User: The target is the RNA polymerase sigma subunit from Cytophagia: MTDEQAMQAVSEGDLDKAAILYERYKKSLLNFFLYRQSSRDIARDLTQQVFLRLLRYRHTFREGAVFRTWIYELARNIYNDHLKTLRHHTNEFPDILLEEDESEAYHQRLHQALELLPDSYREVLLLSRFQNMSYEEIGQVLGLSVANVKVRAFRGLQKLRELYFQIND
The starting minibinder is: GLSERQRRSIDIIFDAEFAMKTKDELKAVDPDDENDEVTPEEDGDASLDDLREYKRYLRENKDELLAIANDPEIRRAADEFFGLR

The two are predicted to dock like this:
């Protein structure tokens, strides 16, 4: 059963098919929110909110639409609404690092560099890398032309590299 | 800090993400055609200067980026570096 078939069934009243979509997307949605500086508890809550909105707005999923871009549009909207309820300056960094090998040090440095990256670049890179979206899909999610997505990806990677090598560990 | 070998490896890993996402576009690039100009229809909502530099980067680095995009060891290293494992 494809994602589109499952979502079509949900929109027609077979709400049990939402569990299929939940199992397929729960981990990647959790990561979507975690990499946007949400705590694990907040990321779990926002992930659940995505599925509540999926059920609430199930009739807006049009035949022929791509489910993956639609659900991440919901996730982005939920994240933006969450930001409107917050007043915080950036540089929240997860305090989950354990004493481990060199691989853990590289991941810590990458997380720090991602936090320093301008939001518009970070958003494109996260969707590209961690949601494995094409630049066309990212354009649909963010409401940007493909050309703008390509440029943000290009500039974002240049800036991420620069920040990565500037961080002292 | 990082050794020079570690820095080079990380530079390649950053190029790998870009190379993998632009692979089809890279194949269509003519490295001998130095026309990096952008038409108004191509820019959309992007900066013309940024899009011109993007096109120049693909043209000037086509062979290296394609080699990176097609190397399974580099793909594995990039996946590990960005935390897919």
């Amino acid at each position: 059963m494809t994602d589109e078939q499952a979502m079509q069934a949900v929109s027609e009243g077979d709400l049990d098919k939402a569990a299929i979509l939940y199992e397929r997307y729960k981990k990647s949605l959790l990561n979507f929110f975690l990499y946007r500086q949400s705590s694990r508890d907040i990321a779990r809550d926002l992930t659940q909110q995505v599925f509540l909105r999926l059920l609430r707005y199930r009739h807006t999923f049009r035949e022929g639409a791509v489910f993956r871009t639609w659900i991440y549009e919901l996730a982005r909207n939920i994240y933006n609404d969450h930001l409107k309820t917050l007043r915080h300056h950036t540089n929240e960094f997860p305090d989950i690092l354990l004493e481990e090998d060199e691989s853990e040090a590289y991941h810590q440095r990458l997380h720090q560099a991602l936090e320093l990256l301008p939001d518009s670049y970070r958003e494109v890179l996260l969707l590209s890398r961690f949601q494995n979206m094409s630049y066309e899909e990212i354009g649909q999610v963010l409401g940007l032309s493909v050309a703008n997505v390509k440029v943000r990806a290009f500039r974002g990677l240049q800036k991420l590299r620069e920040l990565y090598f500037q961080i002292n560990d | 800090g990082l050794s020079e070998r570690q820095r080079r490896s990380i530079d390649i890993i950053f190029d790998a993400e870009f190379a993998m996402k632009t692979k089809d576009e890279l194949k269509a690039v003519d490295p001998d055609d130095e026309n990096d100009e952008v038409t108004p229809e191509e820019d959309g909502d992007a900066s013309l200067d940024d899009l011109r530099e993007y096109k120049r980067y693909l043209r000037e680095n086509k062979d290296e980026l394609l080699a990176i995009a097609n190397d399974p060891e580099i793909r594995r290293a990039a996946d590990e570096f960005f935390g897919l494992r």
Where do they meet?

Advisor: Binder helix 1 lies along target L157, R161, Y164 and F165, helix 2 covers V151 and F154, and helix 3 reaches L110 and R129. Throughout, residues numbered above 100 are the target's, and swaps are made in the binder's parent sequence, the best design so far. All structures and binding effects here are predictions, not experimental findings.

User: Is binding preserved, improved or reduced following F to L at position 18, Y to I at position 54 and F to Y at position 81?

Advisor: Preserved, by prediction. L18 gives up L157, I54 adds V151, and Y81 gains hydrogen bonds to Y164 and the Y106 backbone. These may balance out. The parent sequence stays.

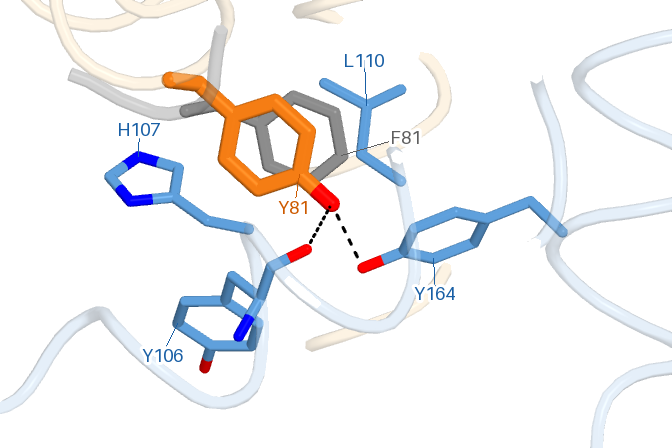
F to Y at position 81 near Y106 and Y164, with the old side chain gray, the new one orange and target residues blue. The close-ups each come from a single predicted structure, whose polar contacts are dashed; the text counts only contacts that most of the models share.

User: Do L to E at position 2, F to D at position 82 and G to E at position 83 push affinity up or down?

Advisor: Neither direction, the predictions suggest, so none is kept. Positions 2 and 82 lose their packing, and E83 finds no lasting partner. D82 may compensate by pairing with R129, though binder D79 loses that salt bridge.

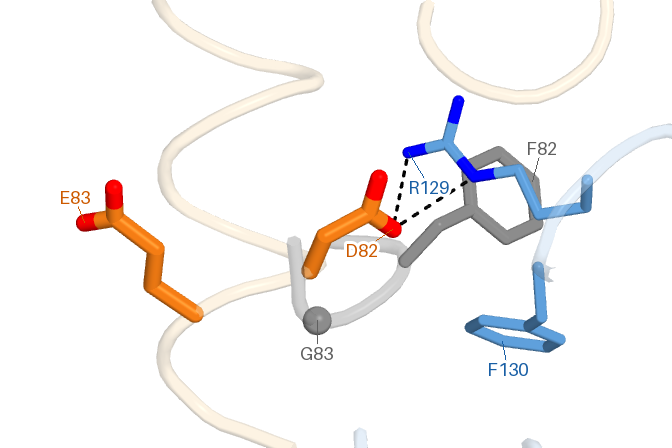
F to D at position 82 and G to E at position 83 near R129 and F130, old binder superimposed.

User: State how F to W at position 14, K to Y at position 21 and D to Q at position 45 alter the interaction.

Advisor: The predicted interaction is diminished. W14 adds L157, but Y21 loses lysine's hydrogen bonds to S128, N132 and M133, and Q45 loses S145. The polar losses probably outweigh the extra packing.

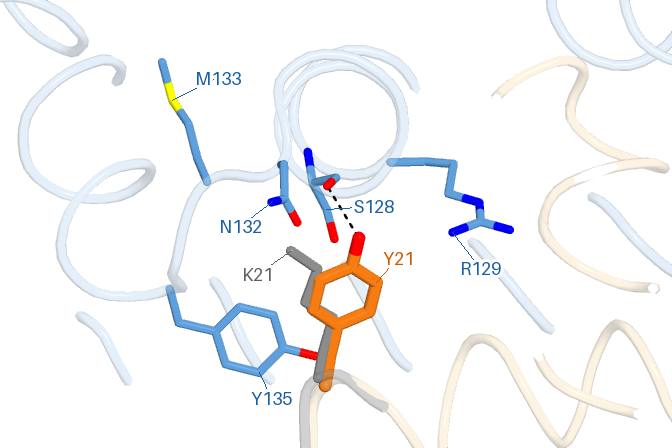
K to Y at position 21 near S128, N132 and M133.

User: How does binding fare following D to G at position 15, K to L at position 21, L to F at position 51 and F to N at position 82?

Advisor: It is predicted to be greatly reduced. G15 cannot pair with R161, L21 lacks lysine's hydrogen bonds, and N82 only grazes L110 and R129. F51 adds A147, apparently too little against several losses.

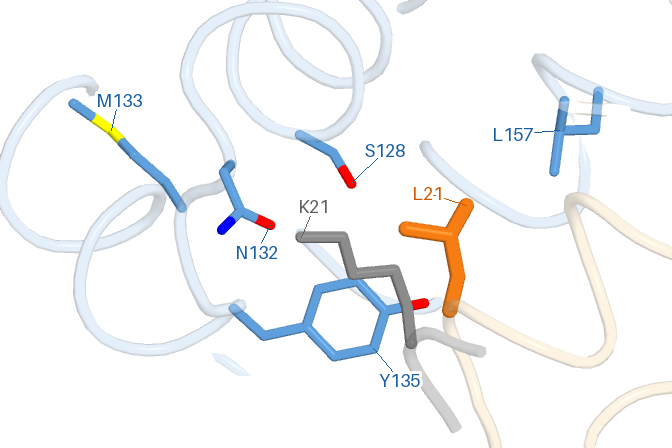
K to L at position 21 near S128 and L157.

User: Does affinity go up or down with D to V at position 11, E to V at position 53 and F to W at position 82?

Advisor: Neither, as modelled. The valines forfeit salt bridges to R161 and R155, while the larger W82 reaches F130 and L160, perhaps offsetting that. The mutant is set aside.

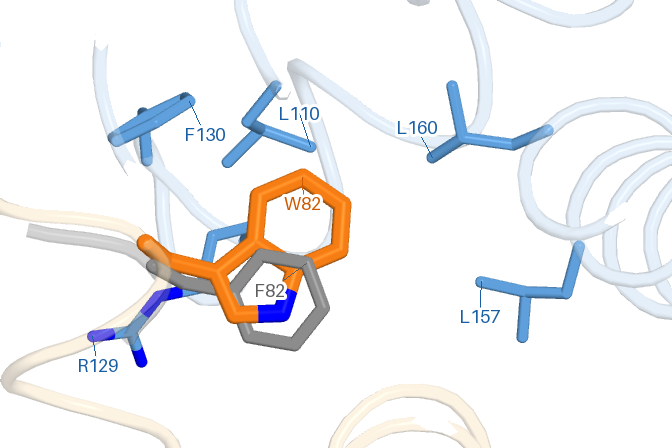
F to W at position 82 near L110, F130 and L160.

User: State the effect of Q to W at position 6 and D to W at position 50.

Advisor: The computed interaction is diminished. Both rings find contacts, but position 6's hydrogen bond to Y106 and position 50's salt bridge to R155 disappear. Bulk seems a poor substitute here.

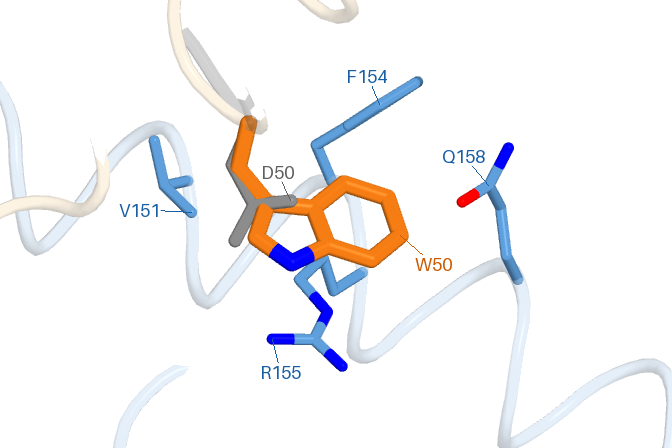
D to W at position 50 near V151, F154 and R155.

User: Is binding preserved, improved or reduced following L to I at position 2, Y to L at position 54 and F to V at position 82?

Advisor: Preserved, in the prediction. Each hydrophobic replacement keeps the old partners, and V82 adds F130 and a backbone hydrogen bond to target Y35. The parent sequence stands.

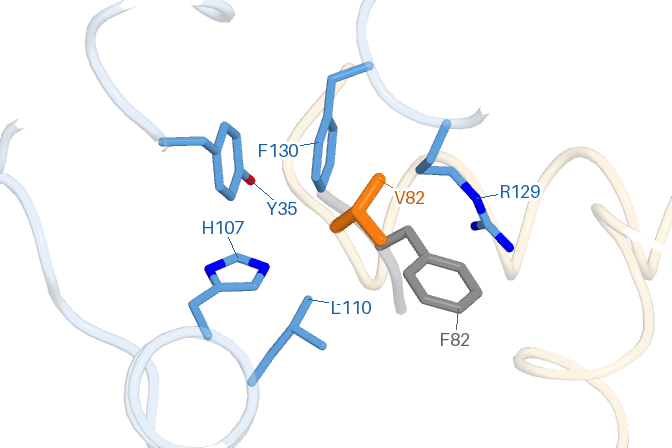
F to V at position 82 near target Y35, L110 and F130.

User: Which way do I to L at position 10 and E to T at position 25 push affinity?

Advisor: Down, by prediction. L10 still rests against Y164 and F165, whereas short, neutral T25 loses the salt bridge to K150. That is a plausible cause, though neither swap appears alone.

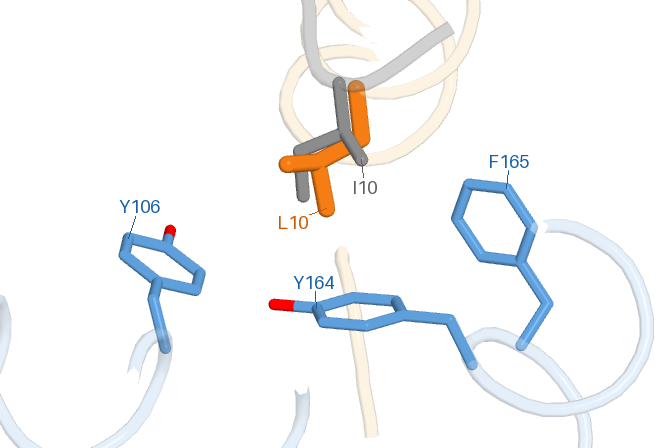
I to L at position 10 near Y164 and F165.

User: State how Q to E at position 6 and T to N at position 22 alter the interaction.

Advisor: The modelled interaction is enhanced. T22 only brushes Y135, while N22 lies against it and forms a hydrogen bond, probably outweighing position 6's lost bond to Y106. This mutant becomes the parent sequence.

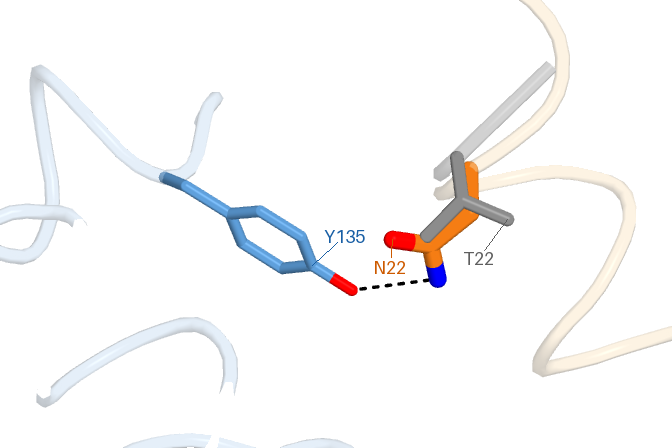
T to N at position 22 beside Y135.

User: What happens to binding following F to I at position 14, K to M at position 21, N to I at position 22 and F to H at position 81?

Advisor: Predicted binding is reduced. Nonpolar M21 and I22 cannot keep the hydrogen bonds to S128, N132 and Y135. Packing thins too: I14 loses L160, and H81 loses L110 and Y164.

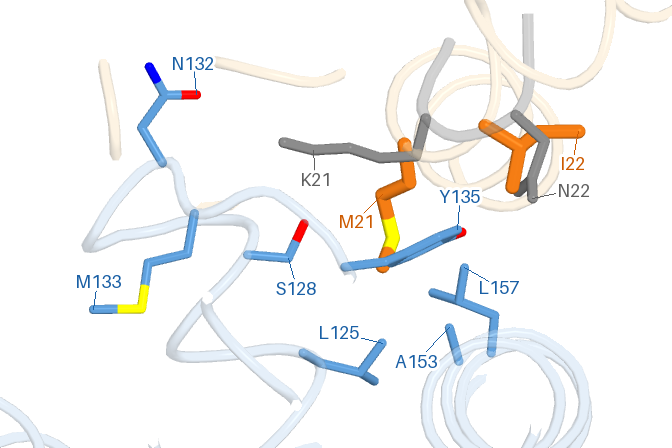
K to M at position 21 and N to I at position 22 near S128 and Y135.

User: Do E to Y at position 17, Y to F at position 54 and L to S at position 84 push affinity up or down?

Advisor: Up, as computed, and all three enter the parent sequence. Their own contacts don't explain it: Y17 trades the R129 salt bridge for packing, F54 keeps K150 and F154, and S84 scarcely reaches R129. A shifted pose may help, bringing binder E6 to Y106 and F14 to Y164.

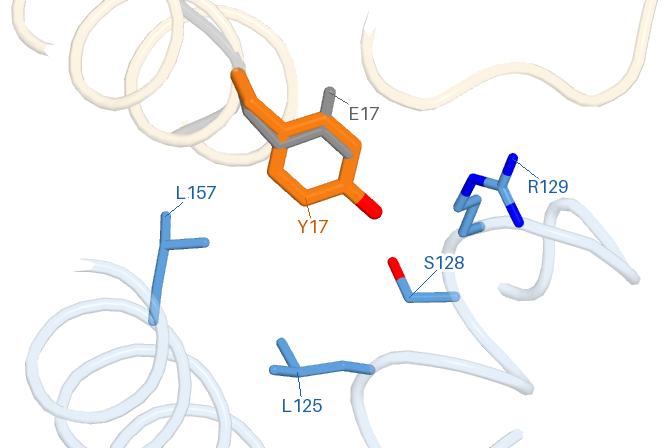
E to Y at position 17 near R129 and L157, old binder superimposed.

User: State the effect of L to F at position 2, F to W at position 54, I to L at position 68 and F to D at position 82.

Advisor: The interaction is predicted to diminish. F2 and W54 keep the same partners, and L68 has no stable target contact. D82 pairs with R129 but leaves L110. The binder also moves, separating E6 from Y106 and F14 from L157, which may contribute.

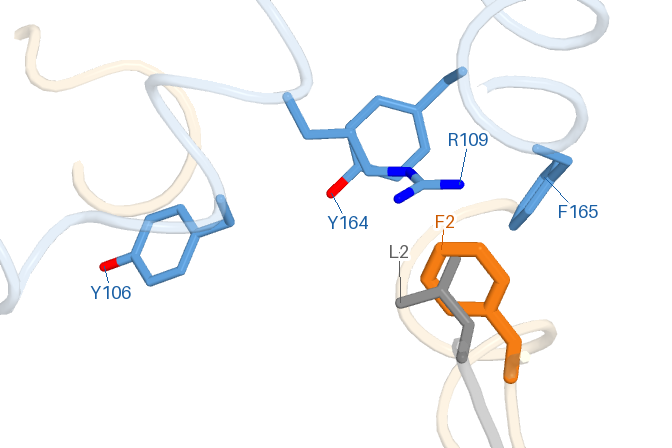
L to F at position 2 near R109, Y164 and F165.

User: Is binding preserved, improved or reduced following F to Y at position 18 and K to R at position 21?

Advisor: Reduced, by prediction. Y18 retains F154 and L157, and R21 keeps S128 while adding a hydrogen bond to the M133 backbone. The pose changes, but the contacts offer no clear explanation.

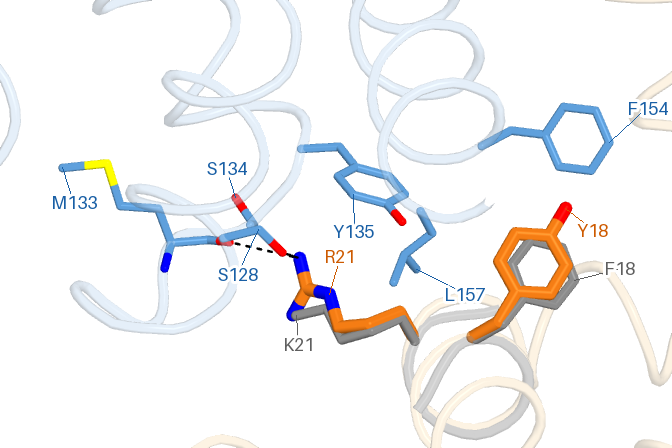
K to R at position 21 and F to Y at position 18 near S128, M133 and F154, old binder superimposed.

User: Which way does affinity move with L to Q at position 2, D to W at position 11, E to Q at position 53 and F to L at position 54?

Advisor: Sharply down, as modelled. Q2 leaves R109, Y164 and F165, positions 11 and 53 lose their salt bridges, and the binder shifts, though L54 keeps its partners. Earlier mutants tolerate similar losses separately, so the cost may be cumulative.

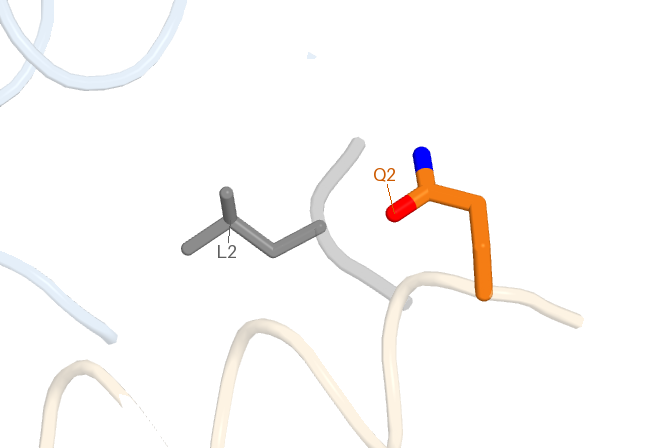
L to Q at position 2, old binder superimposed.

User: State how Y to E at position 17, D to A at position 43, G to A at position 83 and S to L at position 84 alter the interaction.

Advisor: The predicted interaction is enhanced, and all four swaps are kept. In a shifted pose, E17 regains its salt bridge to R129, and L84 nestles against target Y35, L110 and F130. Both plausibly help, while the alanines make only glancing contact.

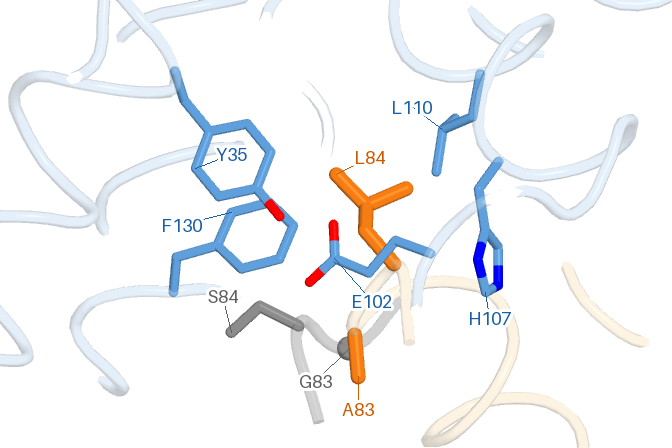
S to L at position 84 and G to A at position 83 near target Y35, L110 and F130, old binder superimposed.

User: Which design is best overall?

Advisor: That last mutant, predicted to bind far better than the start: GLSERERRSIDIIFDAEFAMKNKDELKAVDPDDENDEVTPEEAGDASLDDLREFKRYLRENKDELLAIANDPEIRRAADEFFALR

It differs from the start by E6, N22, A43, F54 and A83.

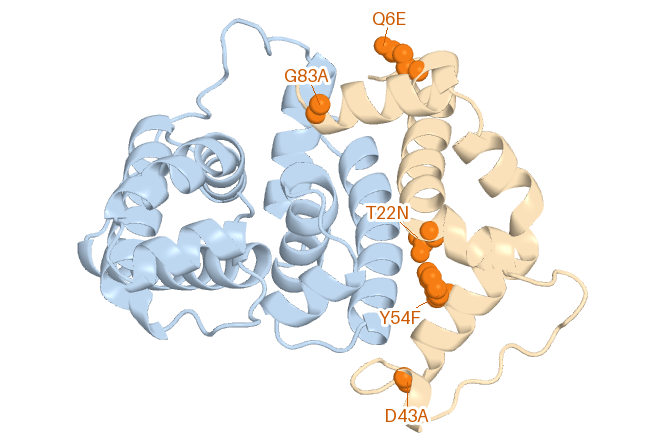
The final complex, target pale blue and binder pale orange, with side chains that differ from the start as orange spheres.

User: What does this target want from a binder?

Advisor: The predictions favor hydrophobic packing from binder L2, I10 and F14 around Y164, F18 and F54 on F154, and F81, F82 and L84 around L110. They favor acids facing the target's basic residues: D11 and D15 at R161, E25 at K150, D50 and E53 at R155, and E17 and D79 at R129. K21 and N22 supply hydrogen bonds around S128 and Y135.

Positions 17, 54 and 82 accept some variety. Avoid replacing K21, since every mutant that does so fares worse, and avoid shedding salt bridges and packing together. Because the swaps come in groups, each residue's contribution remains an inference.